The site on this Sphingobacterium protein, a lipid/polyisoprenoid-binding YceI-like domain-containing protein, poses a problem of mixed chemistry. Hydrophobic side chains from its strands and a helix lie among charged and polar groups, so a binder has to cover greasy surface without stranding those groups away from water or a partner. The binder here is a 123-residue nanobody. Nothing is measured in the lab: structures and outcomes are both computed predictions.

The target sequence: MKTLFITCLALCVSHITLAQEAVNFKLNPEIGKLLRFNMFMKTDIDGPKSVIMDMNMKMEMLPAKKENENFTIENIIKTIKADINAEMMTVSYNSEEESTDETTKMIGEQLSRIINKKISSIVSEKGKTIDVNLPTSFVAQGFDASSFSKMSPTFPDNEVTPGESWESITEVNENPLFSTIEMTSTFLEENDEGYVIDIQGKMLHSSGEEIGTMKGSYTLDKQTHFTVASAIKTTIEVQGSTIISDVEMTVD

The starting nanobody: DVQLVESGGGLVQPGGSLRLSCAASGRTEYLYAMGWFRQAPGKEREFIGAILLKSGSTYYALSEKGRFTISRDNSKNTLYLQMNSLRPEDTAVYYCAAGLLPIVPLEDAYAYWGQGTLVTVSS

This is the structural model for those sequences.
Amino acid sequence: MKTLFITCLALCVSHITLAQEAVNFKLNPEIGKLLRFNMFMKTDIDGPKSVIMDMNMKMEMLPAKKENENFTIENIIKTIKADINAEMMTVSYNSEEESTDETTKMIGEQLSRIINKKISSIVSEKGKTIDVNLPTSFVAQGFDASSFSKMSPTFPDNEVTPGESWESITEVNENPLFSTIEMTSTFLEENDEGYVIDIQGKMLHSSGEEIGTMKGSYTLDKQTHFTVASAIKTTIEVQGSTIISDVEMTVD
Amino acid sequence: DVQLVESGGGLVQPGGSLRLSCAASGRTEYLYAMGWFRQAPGKEREFIGAILLKSGSTYYALSEKGRFTISRDNSKNTLYLQMNSLRPEDTAVYYCAAGLLPIVPLEDAYAYWGQGTLVTVSS
């Protein structure tokens, strides 16, 4: 801290006493409390063909039970809006409306298969995904466990103060693009909305080739350490195509 | 760097059957989906159906009447289109396509295309 901060602290001790304390990050959600959140995803594919997809999903999350140090978290997609802008056509799909043209109906038929289907995850109190039980409809659409492992950062076993970093490695099975995510996380700050965790990572193919990067932040509730907002940017370069995904999540 | 080569096109009588093959080579481990399209003379290219490579799930155009079946042989990286009860209006150039996206009916989602194989249904 600067000389000015020390002088100000001496004058304002009675009004500004909050210092950043070491935090032992542990998930502690209220069991049985349904959470509603919105997920916005923009995907920009630039390659032999150019496609921009904007998806808006309303979702529900339920911490269904706790067994030892692990939580069963249930997620359901309730609605999907998708706007797809491609070189030859534009599609606007809304799961709450009836589609009128054939292409939008086909895309809607594909997307509707994942609406109101329960995803069950087992997550440790340190945010590590132990297991994901995907409904057949999700597997049929090509989803895997890695699609749902980014809802929370992974926490270190020790306390951390703002400015401290930690590393984690996540193995990803059955994803055609990458098998490993190597992540560096940093506790940036405590603010009025919660604890802010910065992430930077790289995504590796099973051959060891780095095919992408991930960066962004999570804002955690100060009591539960559940994610109340996140913004994550993923950039993948493969076979002459660049895929940029911006995923934002906010709790209602 | 994926190459797709169609084969199995030709002349067939109405009511006949034909099986098209599409051999994929190169860096195929990154592919998410493979599909079949066709283009009749003077018409726009139309989606027939696709398969998601990881799950094996198949998708067909809503206008598909169940005469066509998509399958694959994972050991040979080969996609098939079985066409039955063929009609003169099925006459077209048939294309195999592959892409990195799960949006199977959208032509723009497919980055790689074969040269096409001509199917002629005629007496």

Residues are numbered sequentially along each chain, not by an antibody scheme. Each variant is compared with the parent, the best design up to that point.

## Variant 1: Y59R

Y59, in CDR2, lies against target R113 and Q141 and hydrogen-bonds to Q141 and the A140 backbone. With Y59R, predicted binding appears diminished, and the parent stays. The arginine still reaches target A140 but loses R113 and Q141. Trading an aromatic ring for a positive charge probably suits a spot beside a target arginine poorly.

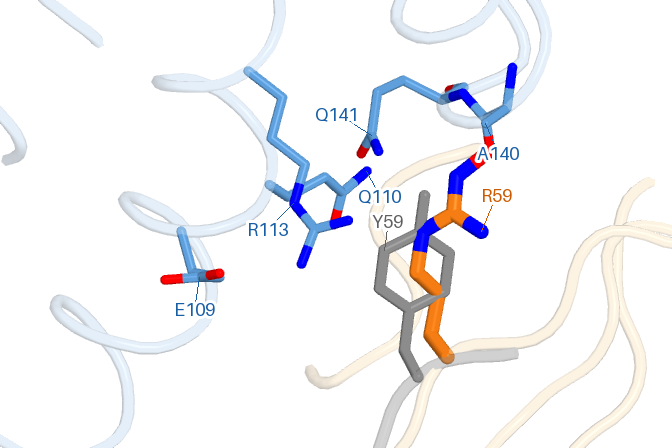
Y59R beside target E109, R113, A140 and Q141, with the old side chain gray, the new one orange and target residues blue. The close-ups each come from a single predicted structure, whose polar contacts are dashed; a bond that most other predictions lack is treated as absent in the text.

## Variant 2: Y30M and I103F

Y30, in CDR1, touches target L177, H205, V238 and Q239, while I103, in CDR3, sits against target M53, I84 and I107. Following Y30M and I103F, the target is expected to be bound about as well as by the parent, so neither is kept. The methionine retains only target L177 and Q239, and the phenylalanine adds target L111 to the isoleucine's partners. Both positions may accept other hydrophobic residues, or a loss may cancel a gain.

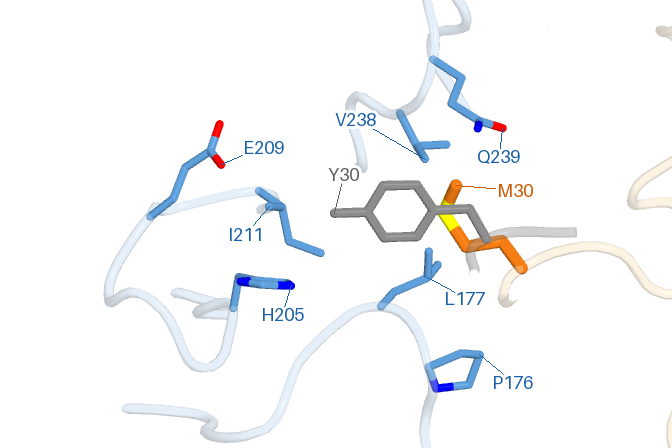
Y30M near target L177, H205, V238 and Q239.

## Variant 3: Y30R and Y112F

Y30R puts a charge where the CDR1 ring meets target L177 and V238, and Y112F removes the hydroxyl from a CDR3 tyrosine that only grazes target Q239. The thing to know about this pair is that it weakens the predicted interaction, and it is dropped. The complex is too uncertain for contacts to be read, and neither substitution can be blamed alone.

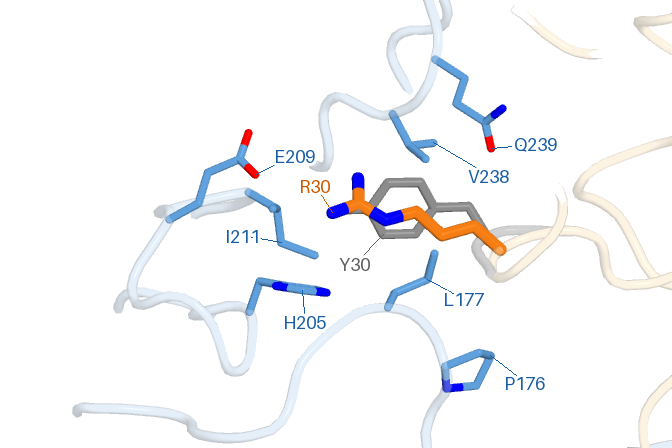
Y30R with target P176, L177, V238 and Q239.

## Variant 4: S57R

S57, in CDR2, rests on target A140. When the binder is modified through S57R, its computed affinity holds steady, and the serine stays. The arginine forms a salt bridge with target E109 but also presses close to target R113, which binder Y59 no longer touches. Attraction and repulsion plausibly offset each other.

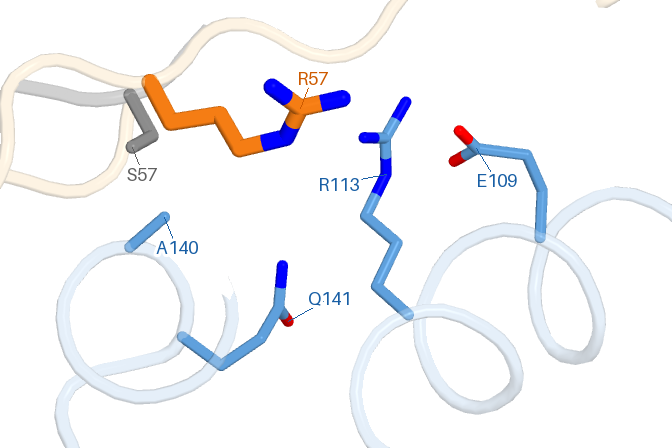
S57R with target E109, R113, A140 and Q141.

## Variant 5: K54Y

K54, in CDR2, forms a salt bridge with target D144 and lies along target E174, hydrogen-bonding to its backbone. The prediction flags K54Y as possibly neutral for affinity, and the parent stands. The tyrosine gives up those interactions and leans on target P176. The salt bridge may be worth little overall, as is common when water competes for the charges.

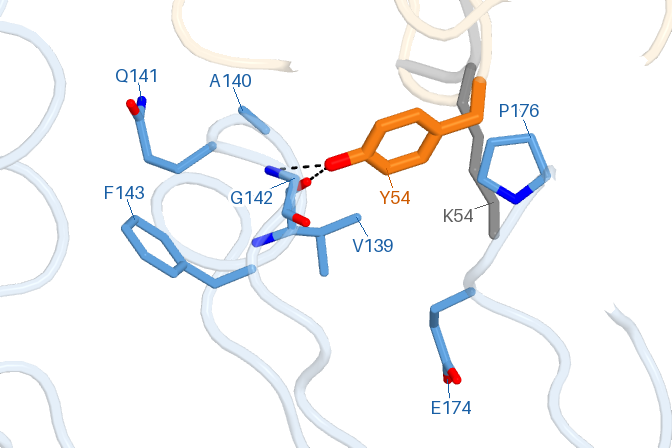
K54Y with target G142, E174 and P176.

## Variant 6: K54G and A111F

K54G removes the same lysine that pairs with target D144, and A111F enlarges a CDR3 alanine that touches target P48. In their presence, modelled binding appears essentially unaffected, and neither is carried forward. The glycine makes no lasting contact, while the phenylalanine reaches target I45 as well as P48. This fits a dispensable lysine, although opposing effects could be hidden in the pair.

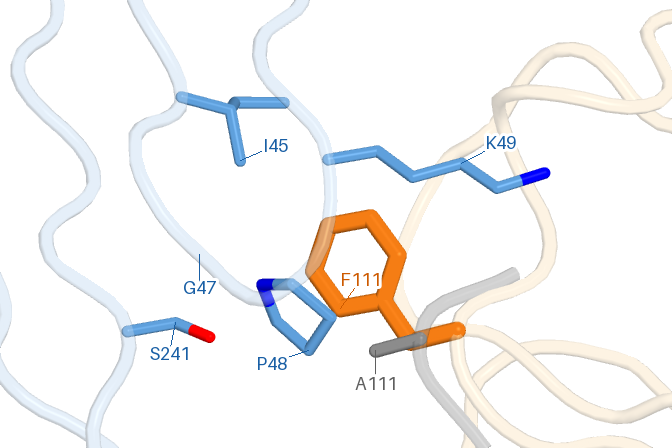
A111F with target I45, P48 and K49.

## Variant 7: A111Q

Here the CDR3 alanine against target P48 changes alone. Following A111Q, the target is predicted to be bound far better than by the parent, and this variant becomes the new parent. The glutamine lies against target I45. Elsewhere, binder Y32 gains packing and hydrogen bonds with target Q141, while a few contacts lapse, including binder Y30 with target H205. The local contact hardly explains so large an effect, which may involve a resettling of the wider interface.

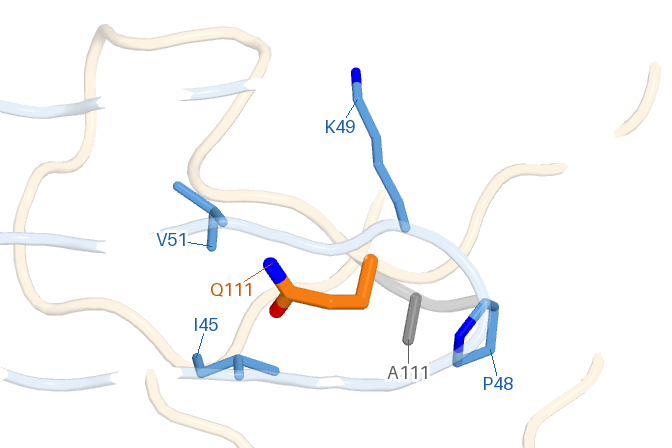
A111Q with target I45, P48, K49 and V51.

## Variant 8: Q111M

Q111M replaces that glutamine on target I45 with a nonpolar side chain of similar length. The point about this substitution is that it weakens the modelled interaction, so Q111 stays. Methionine touches more of the target, reaching I45, K49 and V51, but binder R27 loses its backbone hydrogen bond to target Q239. A polar amide may suit the neighbourhood of target K49 better than added hydrophobic surface does.

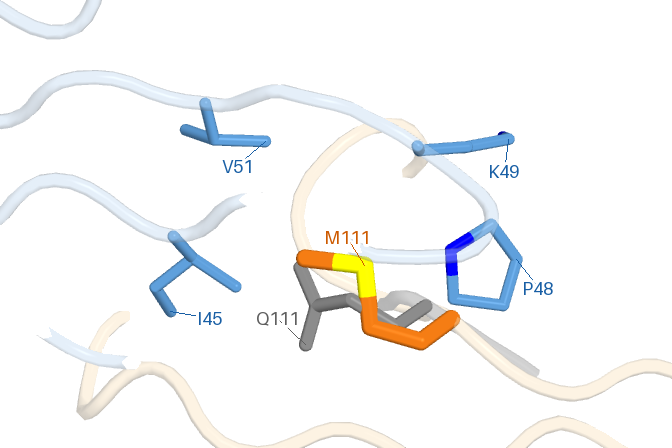
Q111M with target I45, P48, K49 and V51.

## Variant 9: L52F

L52, in CDR2, sits against target Q141. With the binder modified through L52F, its predicted affinity rises, and F52 joins Q111 in the parent. The ring covers both A140 and Q141 of the target. Binder Y59 gains hydrogen bonds to target E109 and the M106 backbone, while binder Y32 loses some contact with target Q141. The broader side chain probably fills this space better and shifts how its neighbours sit.

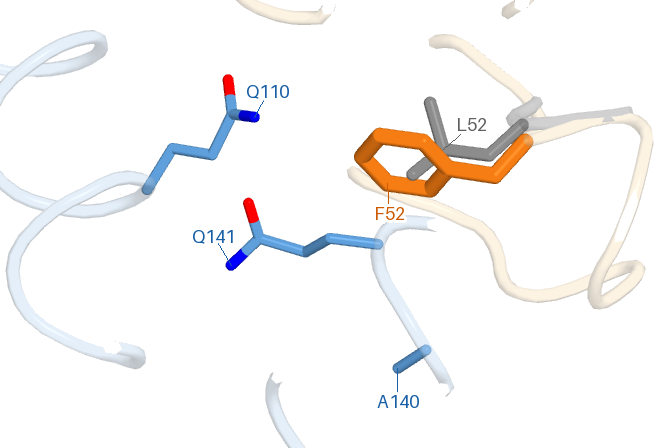
L52F with target Q110, A140 and Q141.

## Variant 10: Y112E

In the current parent, Y112 of CDR3 rests on target P48 and hydrogen-bonds to target S241. Y112E is flagged for a predicted loss of affinity and is not kept. The glutamate finds no stable partner on the target. Being shorter and charged, it presumably cannot replace a ring that covers a proline while holding a hydroxyl out to a serine.

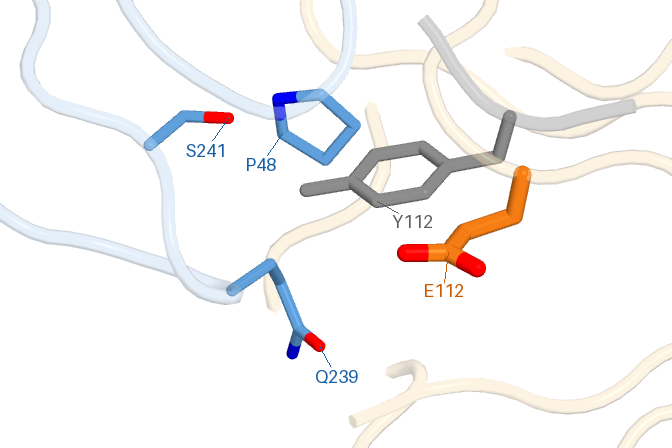
Y112E with target P48, Q239 and S241.

## Variant 11: S55W and Y59Q

Both positions are in CDR2. S55 touches target A140 and hydrogen-bonds to its backbone, while Y59 lies across target E109, Q110 and R113, hydrogen-bonding to E109 and the M106 backbone. In the presence of S55W and Y59Q, predicted binding appears greatly diminished, and the pair is dropped.

The tryptophan leaves target A140 for V139, G142 and a hydrogen bond to E174, and the glutamine keeps only target Q110. Losing the ring at 59 is a plausible cause, given Y59R, but the bulk at 55 may contribute too.

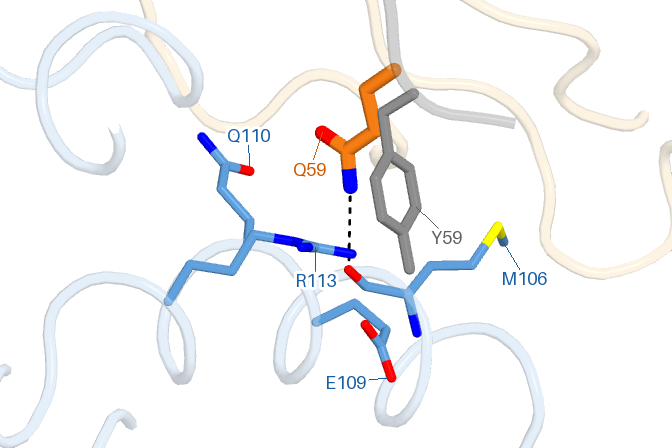
Y59Q with target M106, E109, Q110 and R113.

## Variant 12: Y30F

Y30 of CDR1 now touches target L177, V238 and Q239. After Y30F, the target is expected to be bound about as well as by the parent, which keeps its tyrosine. Phenylalanine meets the same residues, suggesting that the hydroxyl adds little on this largely nonpolar patch.

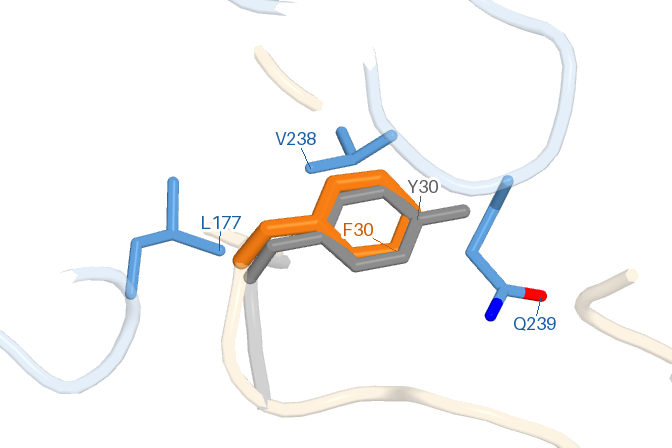
Y30F with target L177, V238 and Q239.

## Variant 13: Y112L

Y112L puts an aliphatic side chain in place of the CDR3 tyrosine that spans target P48 and S241. What matters is that it weakens the computed interaction, so Y112 stays. Like glutamate, leucine makes no sustained contact with the target. Charge alone is therefore unlikely to explain Y112E; the tyrosine's reach, flat face or hydroxyl probably counts.

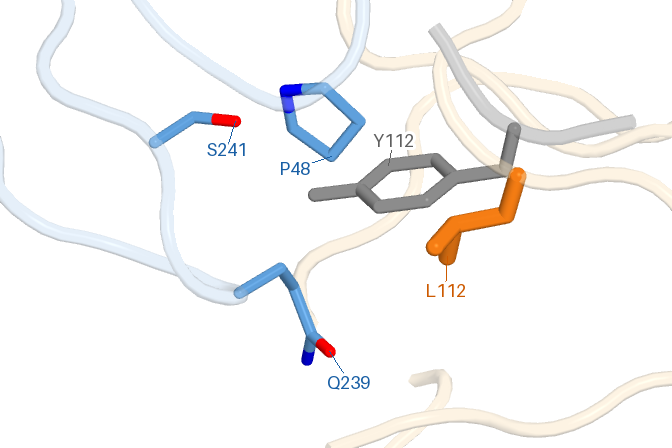
Y112L with target P48, Q239 and S241.

## Variant 14: Y59F and E107K

Y59F keeps the CDR2 ring over target E109, Q110 and R113 but removes the hydroxyl that bonds to E109 and the M106 backbone. E107K reverses the charge of a CDR3 residue that only brushes target K49. With the binder modified in both places, its predicted affinity rises, and both substitutions are kept.

The phenylalanine preserves the packing without the hydrogen bonds, and the lysine makes only glancing contact with target M89. The contacts do not explain the gain. The hydroxyl may cost more to desolvate than it returns, or the lysine may suit an acidic target at longer range, but neither substitution is tested alone.

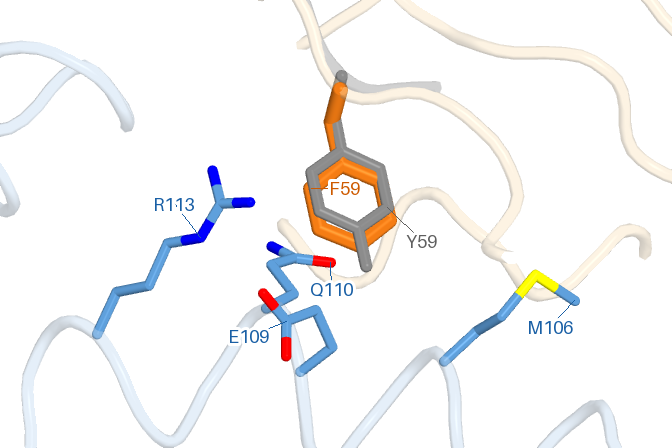
Y59F with target M106, E109, Q110 and R113.

## The resulting design and the target's preferences

The best design of the series carries L52F, Y59F, E107K and A111Q. It is predicted to bind far better than the starting nanobody, and its interface is modelled with confidence.

Its sequence: DVQLVESGGGLVQPGGSLRLSCAASGRTEYLYAMGWFRQAPGKEREFIGAIFLKSGSTFYALSEKGRFTISRDNSKNTLYLQMNSLRPEDTAVYYCAAGLLPIVPLKDAYQYWGQGTLVTVSS

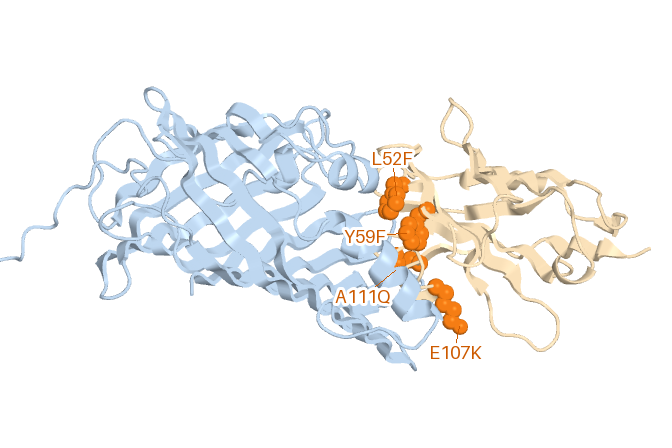
The whole final complex, with the target pale blue, the binder pale orange and the side chains that differ from the start as orange spheres.

In the modelled complex, CDR3 supplies the hydrophobic centre. Binder L100, L101, P102, I103, P105 and L106 cover a target surface that includes I45, V51, M53, I84, V91 and I107, while the loop's backbone hydrogen-bonds to target Q110. This stretch is hardly varied, so the case for keeping it nonpolar is structural.

Around that centre, the predictions favor glutamine at binder position 111, beside target I45 and K49, and tyrosine at 112, reaching target P48 and S241. In CDR2 they favor phenylalanine at 52, over target A140 and Q141, and an aromatic ring at 59, along target E109, Q110 and R113, with phenylalanine there preferred in combination with binder K107. Binder position 30 takes tyrosine or phenylalanine about equally, and 54 can do without its salt bridge.

The predictions disfavor arginine at binder position 59, methionine in place of Q111, and glutamate or leucine at 112, as well as S55W paired with Y59Q and Y30R paired with Y112F. Overall they favor well-placed aromatic rings and a polar amide around a hydrophobic CDR3, and an extra salt bridge or more contact is not enough by itself.